# Building a Minibinder Against a Gamma-Glutamylcyclotransferase Family Protein, Round by Round

The target is a gamma-glutamylcyclotransferase family protein from Verrucomicrobiota.

Target sequence: MLIFVYGTLKRDGSNHHWMQGQKFVAEASTEPHYRLYELEGYPGMVSTSDGLSIQGEVWEVDAAGLHRLDLLEDTASGEYVRERLPMQPPFDTQHVEGYRYLLPIDGKKDLGDNWLIDRPF

Starting minibinder: SKIKKLKKELEELIEEALKLVEEKYEKLLNMSIEELFDYFLELRKEVKKKGRELVDKVGNEKIYHEFKFKFKRRISEVEHKVFKENKEKKEAEQ

Every structure and every verdict on binding below was computed; none was measured in a laboratory.

## Round 1: His65Asn, Lys72Arg and His80Phe

This round made three substitutions on the binder's third helix: His65Asn, Lys72Arg and His80Phe. The predicted affinity class for the trio was improved, so all three were carried into the parent sequence.

Residue 65 had no lasting contact with the target before or after. Lys72 had rested on the target's Tyr42, with a hydrogen bond from its own backbone; Arg72 instead formed a salt bridge with the target's Glu79. His80 had only grazed the target near Ser14 and His17, whereas Phe80 packed against Phe121. A greasy aromatic ring meeting another is a plausible source of the gain, but the three changes were never separated.

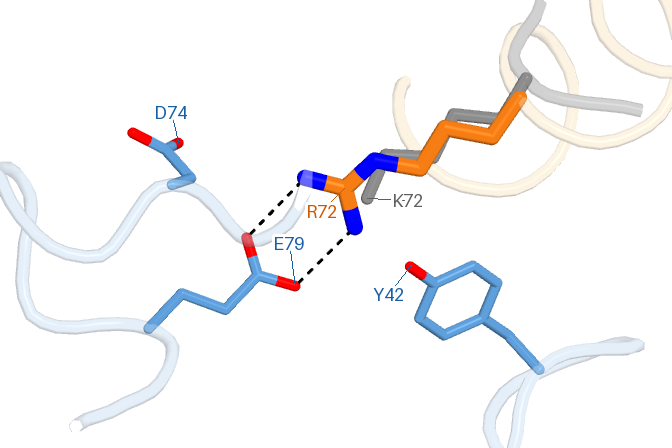
Lys72Arg near target residues Tyr42, Asp74 and Glu79, with the old side chain in gray, the new one in orange and the target's residues in blue. In every panel, a dashed line is a polar contact in that particular model; the text counts only contacts that most of the models share.

## Round 2: Glu79Asp

Glu79Asp shortened an acidic side chain on the binder's third helix. All told, the variant was predicted to bind the target more weakly, and the parent sequence stayed as it was.

In the parent, the binder's Glu79 hydrogen-bonded to the target's His17 and Trp18 and packed against both. Asp79 kept only the hydrogen bond to His17. Aspartate has the same charge but less reach, which probably explains the lost hold on Trp18. Nearby, the binder's Arg72 swapped its salt bridge with the target's Glu79 for one with Glu73, and Arg44 came away from Leu72.

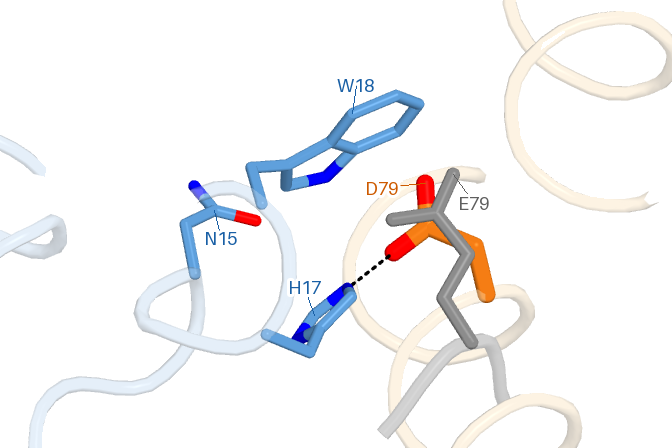
Glu79Asp beside target residues Asn15, His17 and Trp18.

## Round 3: Lys68Leu

Lys68Leu put an uncharged, greasy side chain on the third helix in place of a basic one. Due to this substitution, the modelled interaction was undermined, and Lys68 was retained.

Lys68 had formed a salt bridge with the target's Glu79; Leu68 found no lasting partner. The likeliest reason is simple: leucine has no charge to offer an acidic residue. The neighborhood shifted too. The binder's Arg72 also lost its salt bridge with Glu79, and Arg73 lost its hydrogen bond to the backbone of the target's Glu40. New hydrogen bonds from Arg44 to Asn15 and from Arg72 to Tyr42 did not make up the difference.

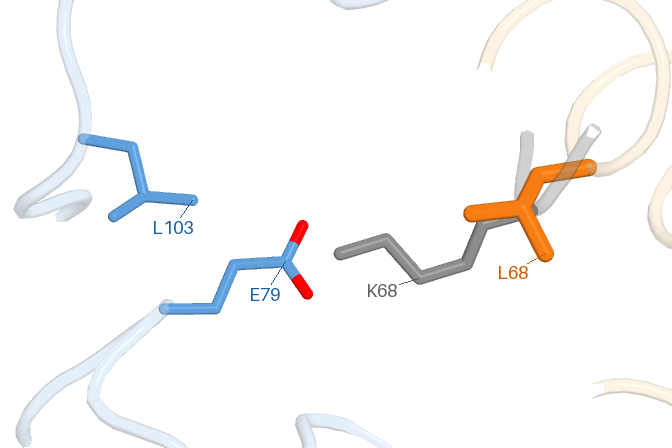
Lys68Leu with target residues Glu79 and Leu103.

## Round 4: Arg72Ser

Arg72Ser replaced a long, charged side chain on the third helix with a small polar one. Looking at this substitution, the predicted binding verdict was neutral: about level with the parent sequence, which kept its arginine.

Arg72 had been paired with the target's Glu79. Ser72 gave up that salt bridge but settled on the target's Tyr42, through packing and hydrogen bonds that included one from its backbone. Elsewhere, Arg73 lost its salt bridge with the target's Glu40, and Phe80 lost its packing on Phe121. The new contacts with Tyr42 may have offset these losses, as serine is small and polar enough to sit close to a tyrosine.

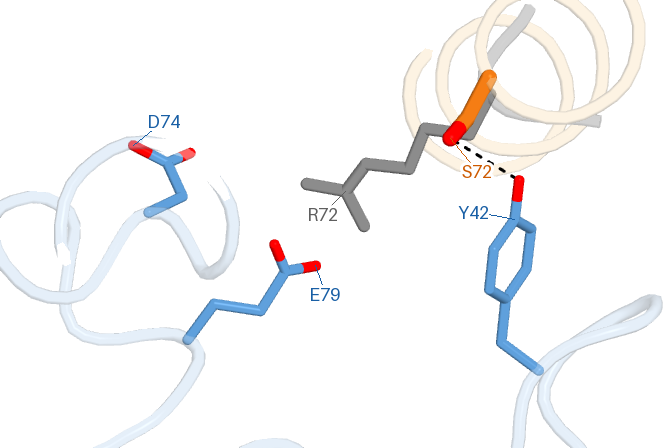
Arg72Ser near target residues Tyr42, Asp74 and Glu79.

## Round 5: Glu34Gln and Phe80Tyr

Glu34Gln, on the second helix, was paired with Phe80Tyr, on the third. Together they likely disfavored complex formation, according to the prediction, and neither was kept.

Glu34 had held the target's Arg68 in a salt bridge, while Gln34 scarcely reached it. Glutamine is close to glutamate in size but carries no charge, so a weaker pull on an arginine is expected. Tyr80 still packed on the target's Phe121, as Phe80 had. Salt bridges from the binder's Arg72 and Arg73 to the target's Glu79 and Glu40 also vanished. With both substitutions made at once, the blame cannot be assigned.

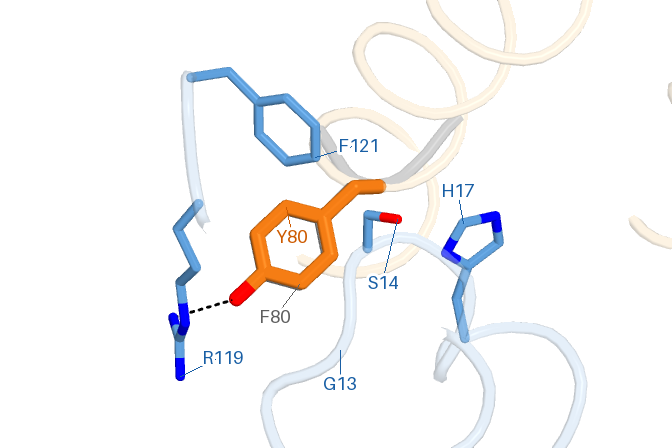
Phe80Tyr among target residues Gly13, Ser14, His17, Arg119 and Phe121.

## Round 6: Phe69Arg and Glu85Leu

Two third-helix positions changed here, Phe69Arg and Glu85Leu. With both introduced, the computed verdict for binding was impairment, and the parent sequence stood.

Phe69 had packed on the target's Leu39, Glu40 and Tyr42. Arg69 kept all three contacts and added a hydrogen bond to Tyr101, but it also brought its positive charge close to the target's Lys108. That repulsion may have contributed. Residue 85 had no lasting contact in either form. The binder's Arg73 lost both of its links to the target's Glu40, and Arg72 turned from Glu79 to Glu73. The pair was not tested apart.

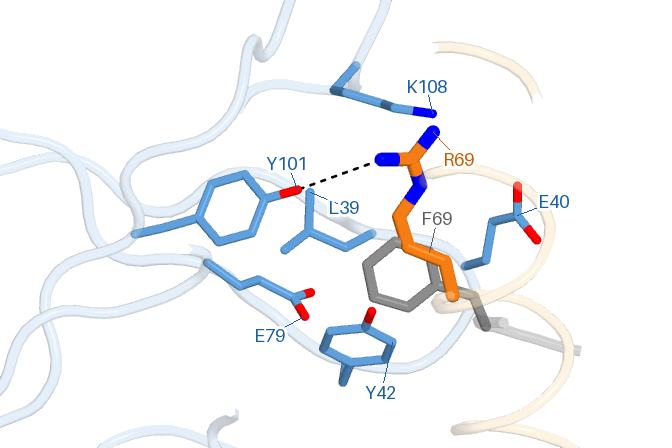
Phe69Arg beside target residues Leu39, Glu40, Tyr42, Glu79, Tyr101 and Lys108.

## Round 7: Phe40Tyr, Leu41Ile and Lys48Leu

Three substitutions fell on the second helix: Phe40Tyr, Leu41Ile and Lys48Leu. The predicted affinity class for the set was compromised, and none was carried forward.

Two of the three positions looked much the same afterwards. Tyr40 still packed on the target's Trp18, and Ile41 still covered Trp18, Arg68 and Leu71. The visible loss was at position 48, where lysine had made a salt bridge with the target's Asp74 and leucine made no lasting contact. Losing a charge opposite an acid fits the weaker prediction, though the other two changes cannot be cleared.

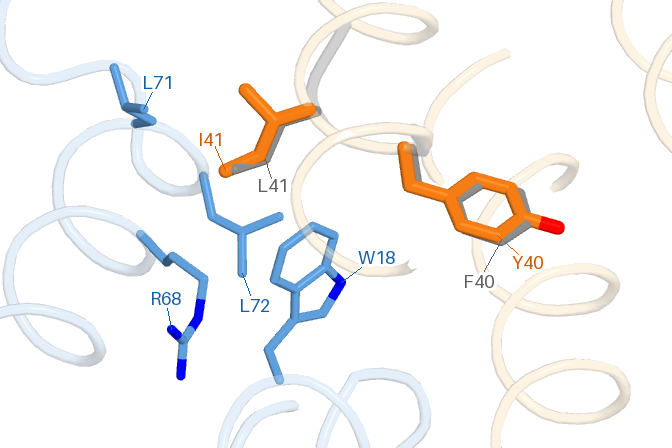
Phe40Tyr and Leu41Ile against target residues Trp18, Arg68, Leu71 and Leu72.

## Round 8: Glu79Leu

Glu79Leu swapped the third helix's acidic residue for a greasy one of broadly similar size. All told, the variant was predicted to bind the target far more weakly, and Glu79 stayed.

The parent's Glu79 both hydrogen-bonded to and packed on the target's His17 and Trp18. For Leu79, the model did not settle on a trustworthy way of docking, so its contacts cannot be read. Leucine could still have packed, but it cannot hydrogen-bond through its side chain, and that missing polar group is the probable problem.

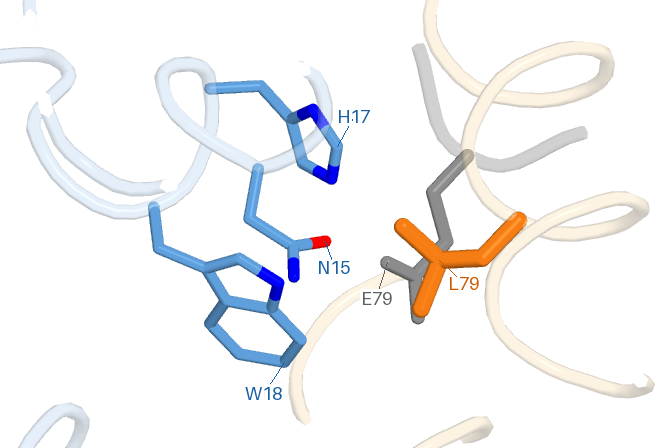
Glu79Leu near target residues Asn15, His17 and Trp18.

## Round 9: Ile14Glu, Phe37Tyr and Glu79Val

One substitution landed on each helix: Ile14Glu on the first, Phe37Tyr on the second and Glu79Val on the third. Due to this combination, the modelled interaction was severely undermined, and the parent sequence was unchanged.

Ile14 had no lasting contact with the target, so any effect there would have been indirect. Phe37 had packed on the target's Trp18 and Arg68, and Glu79 had gripped His17 and Trp18. The variant's predicted docking was too uncertain to show what replaced them. Valine, like leucine, lacks a polar group for His17 and Trp18, which may have mattered, but the three effects remain tangled.

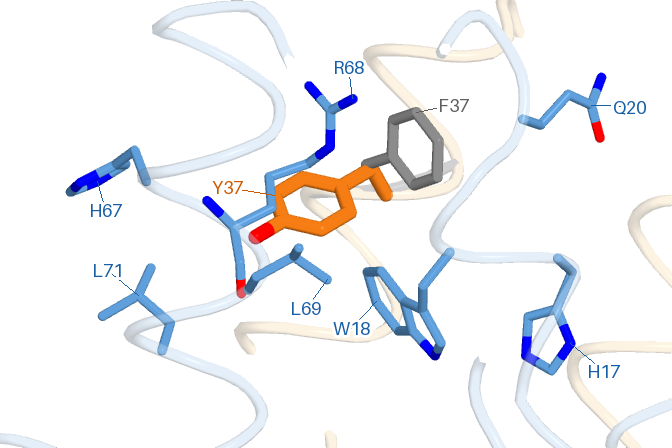
Phe37Tyr, laid onto the earlier design's pose, near target residues His17, Trp18, Gln20, His67, Arg68, Leu69 and Leu71.

## Round 10: Arg44Glu, Lys48Asn and Phe83Lys

Arg44Glu and Lys48Asn changed the second helix, and Phe83Lys the third. Looking at the three together, the predicted binding verdict was strongly unfavorable, and all were dropped.

In the parent, Arg44 packed on the target's Leu72, Lys48 formed a salt bridge with Asp74, and Phe83 packed on His17. No dependable docked arrangement emerged for the variant, so its new contacts are unknown. One plausible factor is charge: the substitutions removed two positive side chains from a region where the target presents Asp74, and added a negative one. The individual contributions were not resolved.

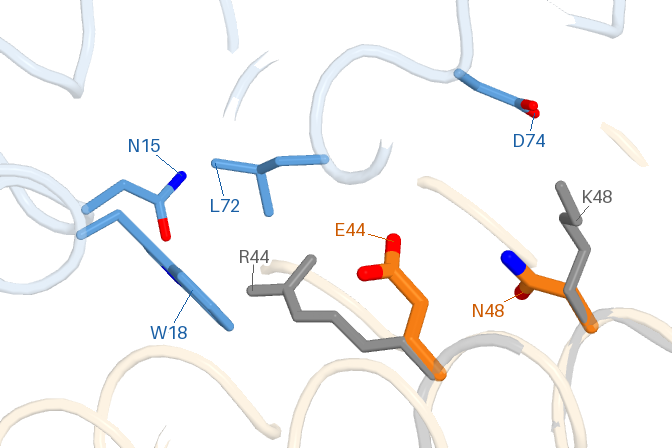
Arg44Glu and Lys48Asn, laid onto the earlier design's pose, near target residues Asn15, Trp18, Leu72 and Asp74.

## Round 11: Phe80Leu

Phe80Leu kept a greasy side chain on the third helix but removed its ring. The substitution likely left complex formation about as it was, by prediction, and the parent sequence kept Phe80.

Phe80 had packed on the target's Phe121; Leu80 packed on His17 instead. The binder's Arg73 also gained a hydrogen bond from its backbone to the target's Tyr42. Both side chains are hydrophobic, so each could plausibly find a surface to cover, and one contact may have stood in for the other.

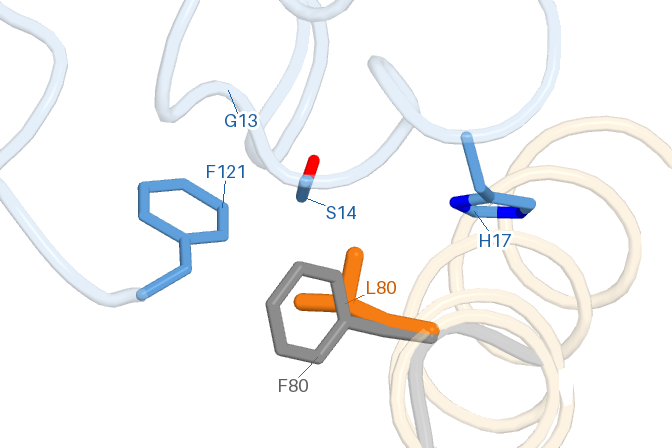
Phe80Leu among target residues Gly13, Ser14, His17 and Phe121.

## Round 12: Glu79Ala and Phe80Glu

Two neighbors on the third helix changed together, Glu79Ala and Phe80Glu. With both introduced, the computed verdict for binding was marked impairment, and neither was adopted.

Ala79 hardly met the target's His17 and lost Trp18 altogether, where Glu79 had engaged both. Glu80 packed on the target's Ser14 rather than on Phe121, and the binder's Arg44 lost its packing on Leu72. Alanine is too small and too nonpolar to replace glutamate's contacts, a likely part of the decline. How much Phe80Glu added is unclear.

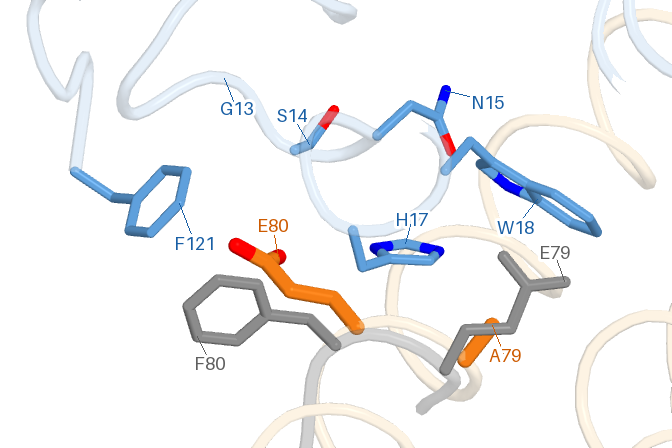
Glu79Ala and Phe80Glu near target residues Gly13, Ser14, Asn15, His17, Trp18 and Phe121.

## Round 13: Phe69Leu

Phe69Leu traded an aromatic side chain on the third helix for a smaller, flexible greasy one. The predicted affinity class was compromised, and Phe69 remained.

Leu69 still packed on the target's Leu39 and Glu40 but no longer on Tyr42. The smaller side chain probably covered less of the surface. The surrounding charges loosened as well: the binder's Arg72 lost its salt bridge with the target's Glu79, and Arg73 lost its hydrogen bond and salt bridge with Glu40.

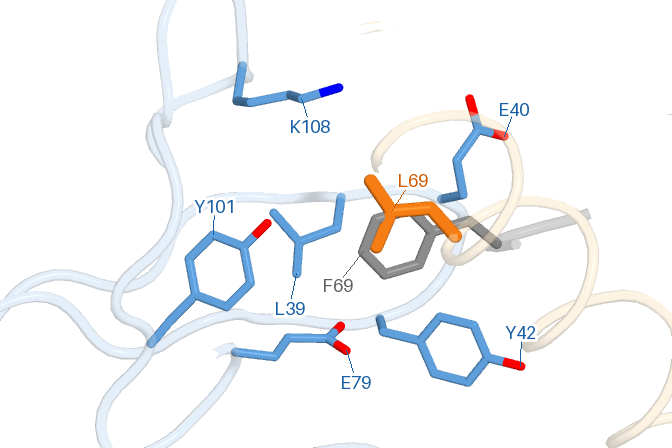
Phe69Leu beside target residues Leu39, Glu40, Tyr42, Glu79, Tyr101 and Lys108.

## Round 14: Phe37Asn and Glu66Arg

Phe37Asn on the second helix was joined by Glu66Arg on the third. All told, the double variant was predicted to bind the target far more weakly, so the parent sequence held.

Phe37 had packed on the target's Trp18 and Arg68. Glu66 had sat close to the target's Glu40, a like charge, so an arginine there might have looked helpful on paper. The model gave no reliable placement for the variant, leaving its contacts unreadable. Asparagine is small and polar, a poor substitute for a phenylalanine packed on a tryptophan, but the pair was not separated.

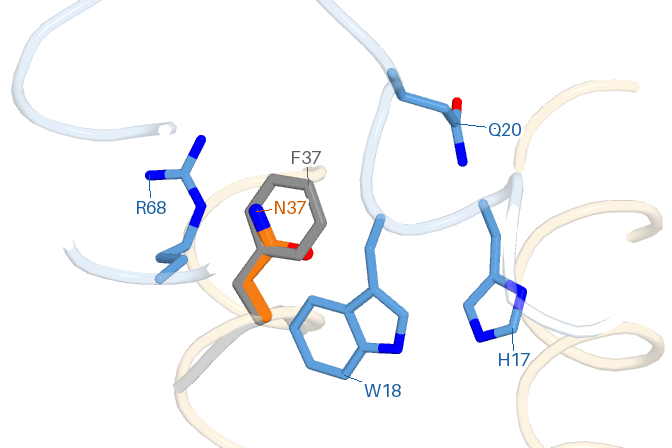
Phe37Asn near target residues His17, Trp18, Gln20 and Arg68.

## Round 15: Phe69Ile

Phe69Ile placed a branched, greasy side chain at the same third-helix position. Due to this substitution, the modelled interaction was reinforced, and Ile69 joined the parent sequence.

Ile69 kept Phe69's packing on the target's Leu39, Glu40 and Tyr42. Around it, the binder's Leu41 reached Leu72, Asn65 packed on Leu103, and Glu66 formed a salt bridge with Lys108. Salt bridges from Lys68 and Arg72 to the target's Glu79 were lost, yet the prediction still rose. Isoleucine's shape may suit this patch better than leucine's, since the two match in size and polarity, though the contacts alone do not prove it.

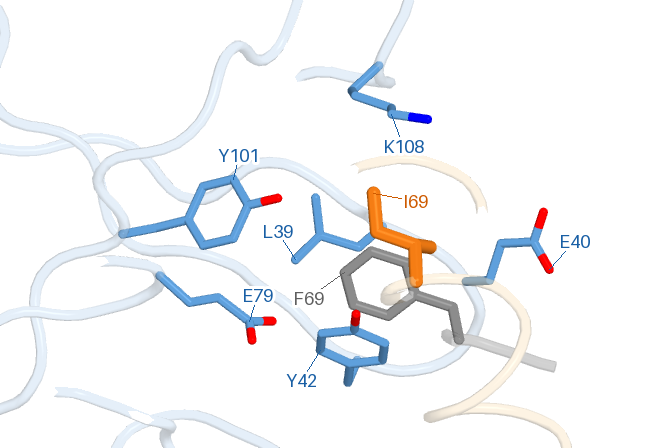
Phe69Ile beside target residues Leu39, Glu40, Tyr42, Glu79, Tyr101 and Lys108.

## Round 16: Leu41Ile

Leu41Ile moved a branch point on a second-helix side chain without changing its size or greasiness. Looking at this substitution alone, the predicted binding verdict was strongly unfavorable, and Leu41 stayed.

Leu41 had packed on the target's Trp18, Arg68, Leu71 and Leu72. Ile41 kept the first three and lost Leu72, while Asn65 lost Leu103. The binder's Lys68 regained its salt bridge with the target's Glu79, without rescuing the prediction. A difference in side-chain shape is the likely cause, but such modest contact changes do not fully explain so large a drop.

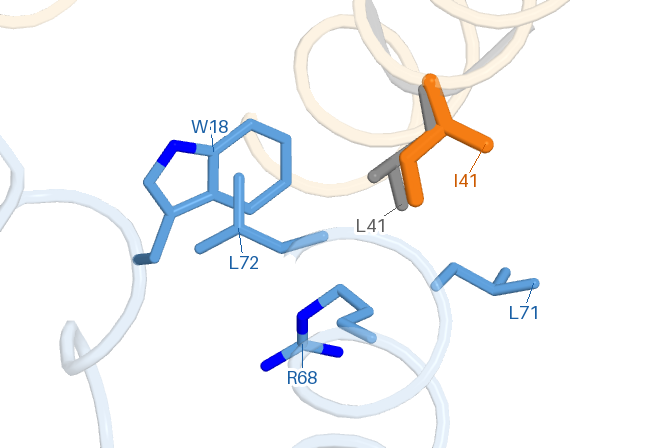
Leu41Ile against target residues Trp18, Arg68, Leu71 and Leu72.

## Round 17: Lys68Leu and Phe80Tyr

Lys68Leu and Phe80Tyr were introduced together on the third helix, now alongside Ile69. The pair likely favored complex formation, by prediction, and both entered the parent sequence.

Lys68 had only brushed the target in this parent, so there was no salt bridge left to lose; Leu68 packed on the target's Glu79. Tyr80 kept Phe80's packing on Ser14, Pro120 and Phe121. The binder's Lys48 added a salt bridge with Glu79, beside its existing one with Asp74. Leucine's altered surroundings may explain why it fared better than in round 3, but Phe80Tyr came with it, so the credit is shared.

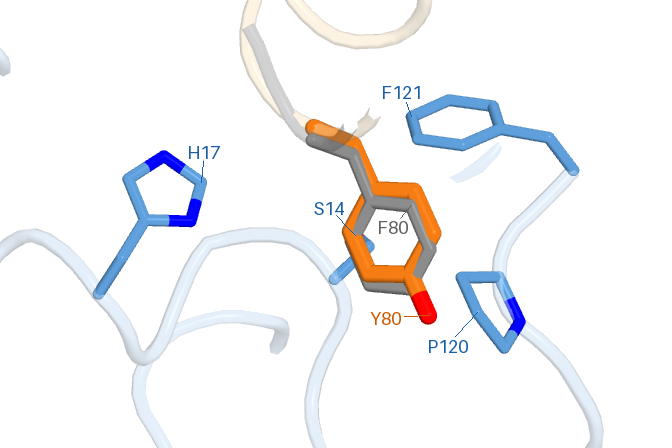
Phe80Tyr near target residues Ser14, His17, Pro120 and Phe121.

## The best design

The product of round 17 was the overall best, predicted to bind far more strongly than the starting design. It carried His65Asn, Lys68Leu, Phe69Ile, Lys72Arg and His80Tyr.

Final design: SKIKKLKKELEELIEEALKLVEEKYEKLLNMSIEELFDYFLELRKEVKKKGRELVDKVGNEKIYNEFLIKFRRRISEVEYKVFKENKEKKEAEQ

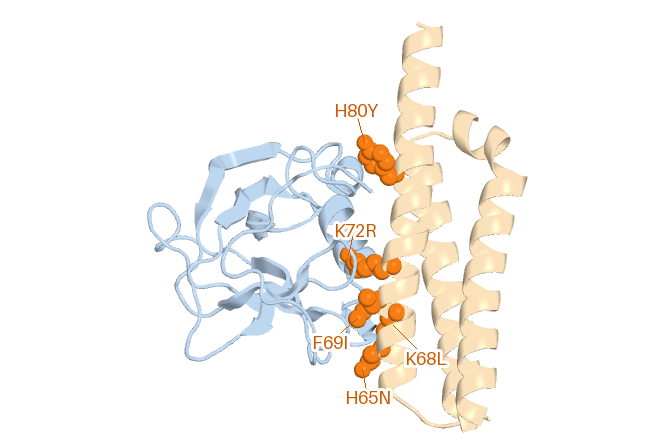
The whole final complex, with the target in pale blue, the binder in pale orange and the side chains that differ from the start as orange spheres.

## What this target wants from a binder

The predictions favor a greasy second-helix face, with Phe37, Phe40 and Leu41 covering the target's Trp18 and Leu41 extending to Arg68, Leu71 and Leu72. Leu41 is the clearest case: isoleucine alone was costly. The phenylalanines were changed only in combinations, so their individual needs are less certain.

On the third helix, position 79 calls for glutamate, which has both the reach and the polarity for His17 and Trp18. Aspartate weakened the prediction, and leucine weakened it far more. Position 69 favors isoleucine over phenylalanine, and leucine fared worse than either. Position 80 suits a greasy or aromatic residue near Phe121, though leucine did about as well as phenylalanine. Position 72 is forgiving, since serine matched arginine.

Charge should complement the target: Lys48 faces Asp74 and Glu79, Glu34 faces Arg68, and Glu66 can pair with Lys108. Removing these charges went with weaker predictions, but always among other changes. Position 68 depends on context, as leucine hurt beside Phe69 and was part of a gain beside Ile69.

The things to avoid, then, are shortening or neutralizing Glu79, reshaping Leu41, and assuming that similar greasy side chains are interchangeable.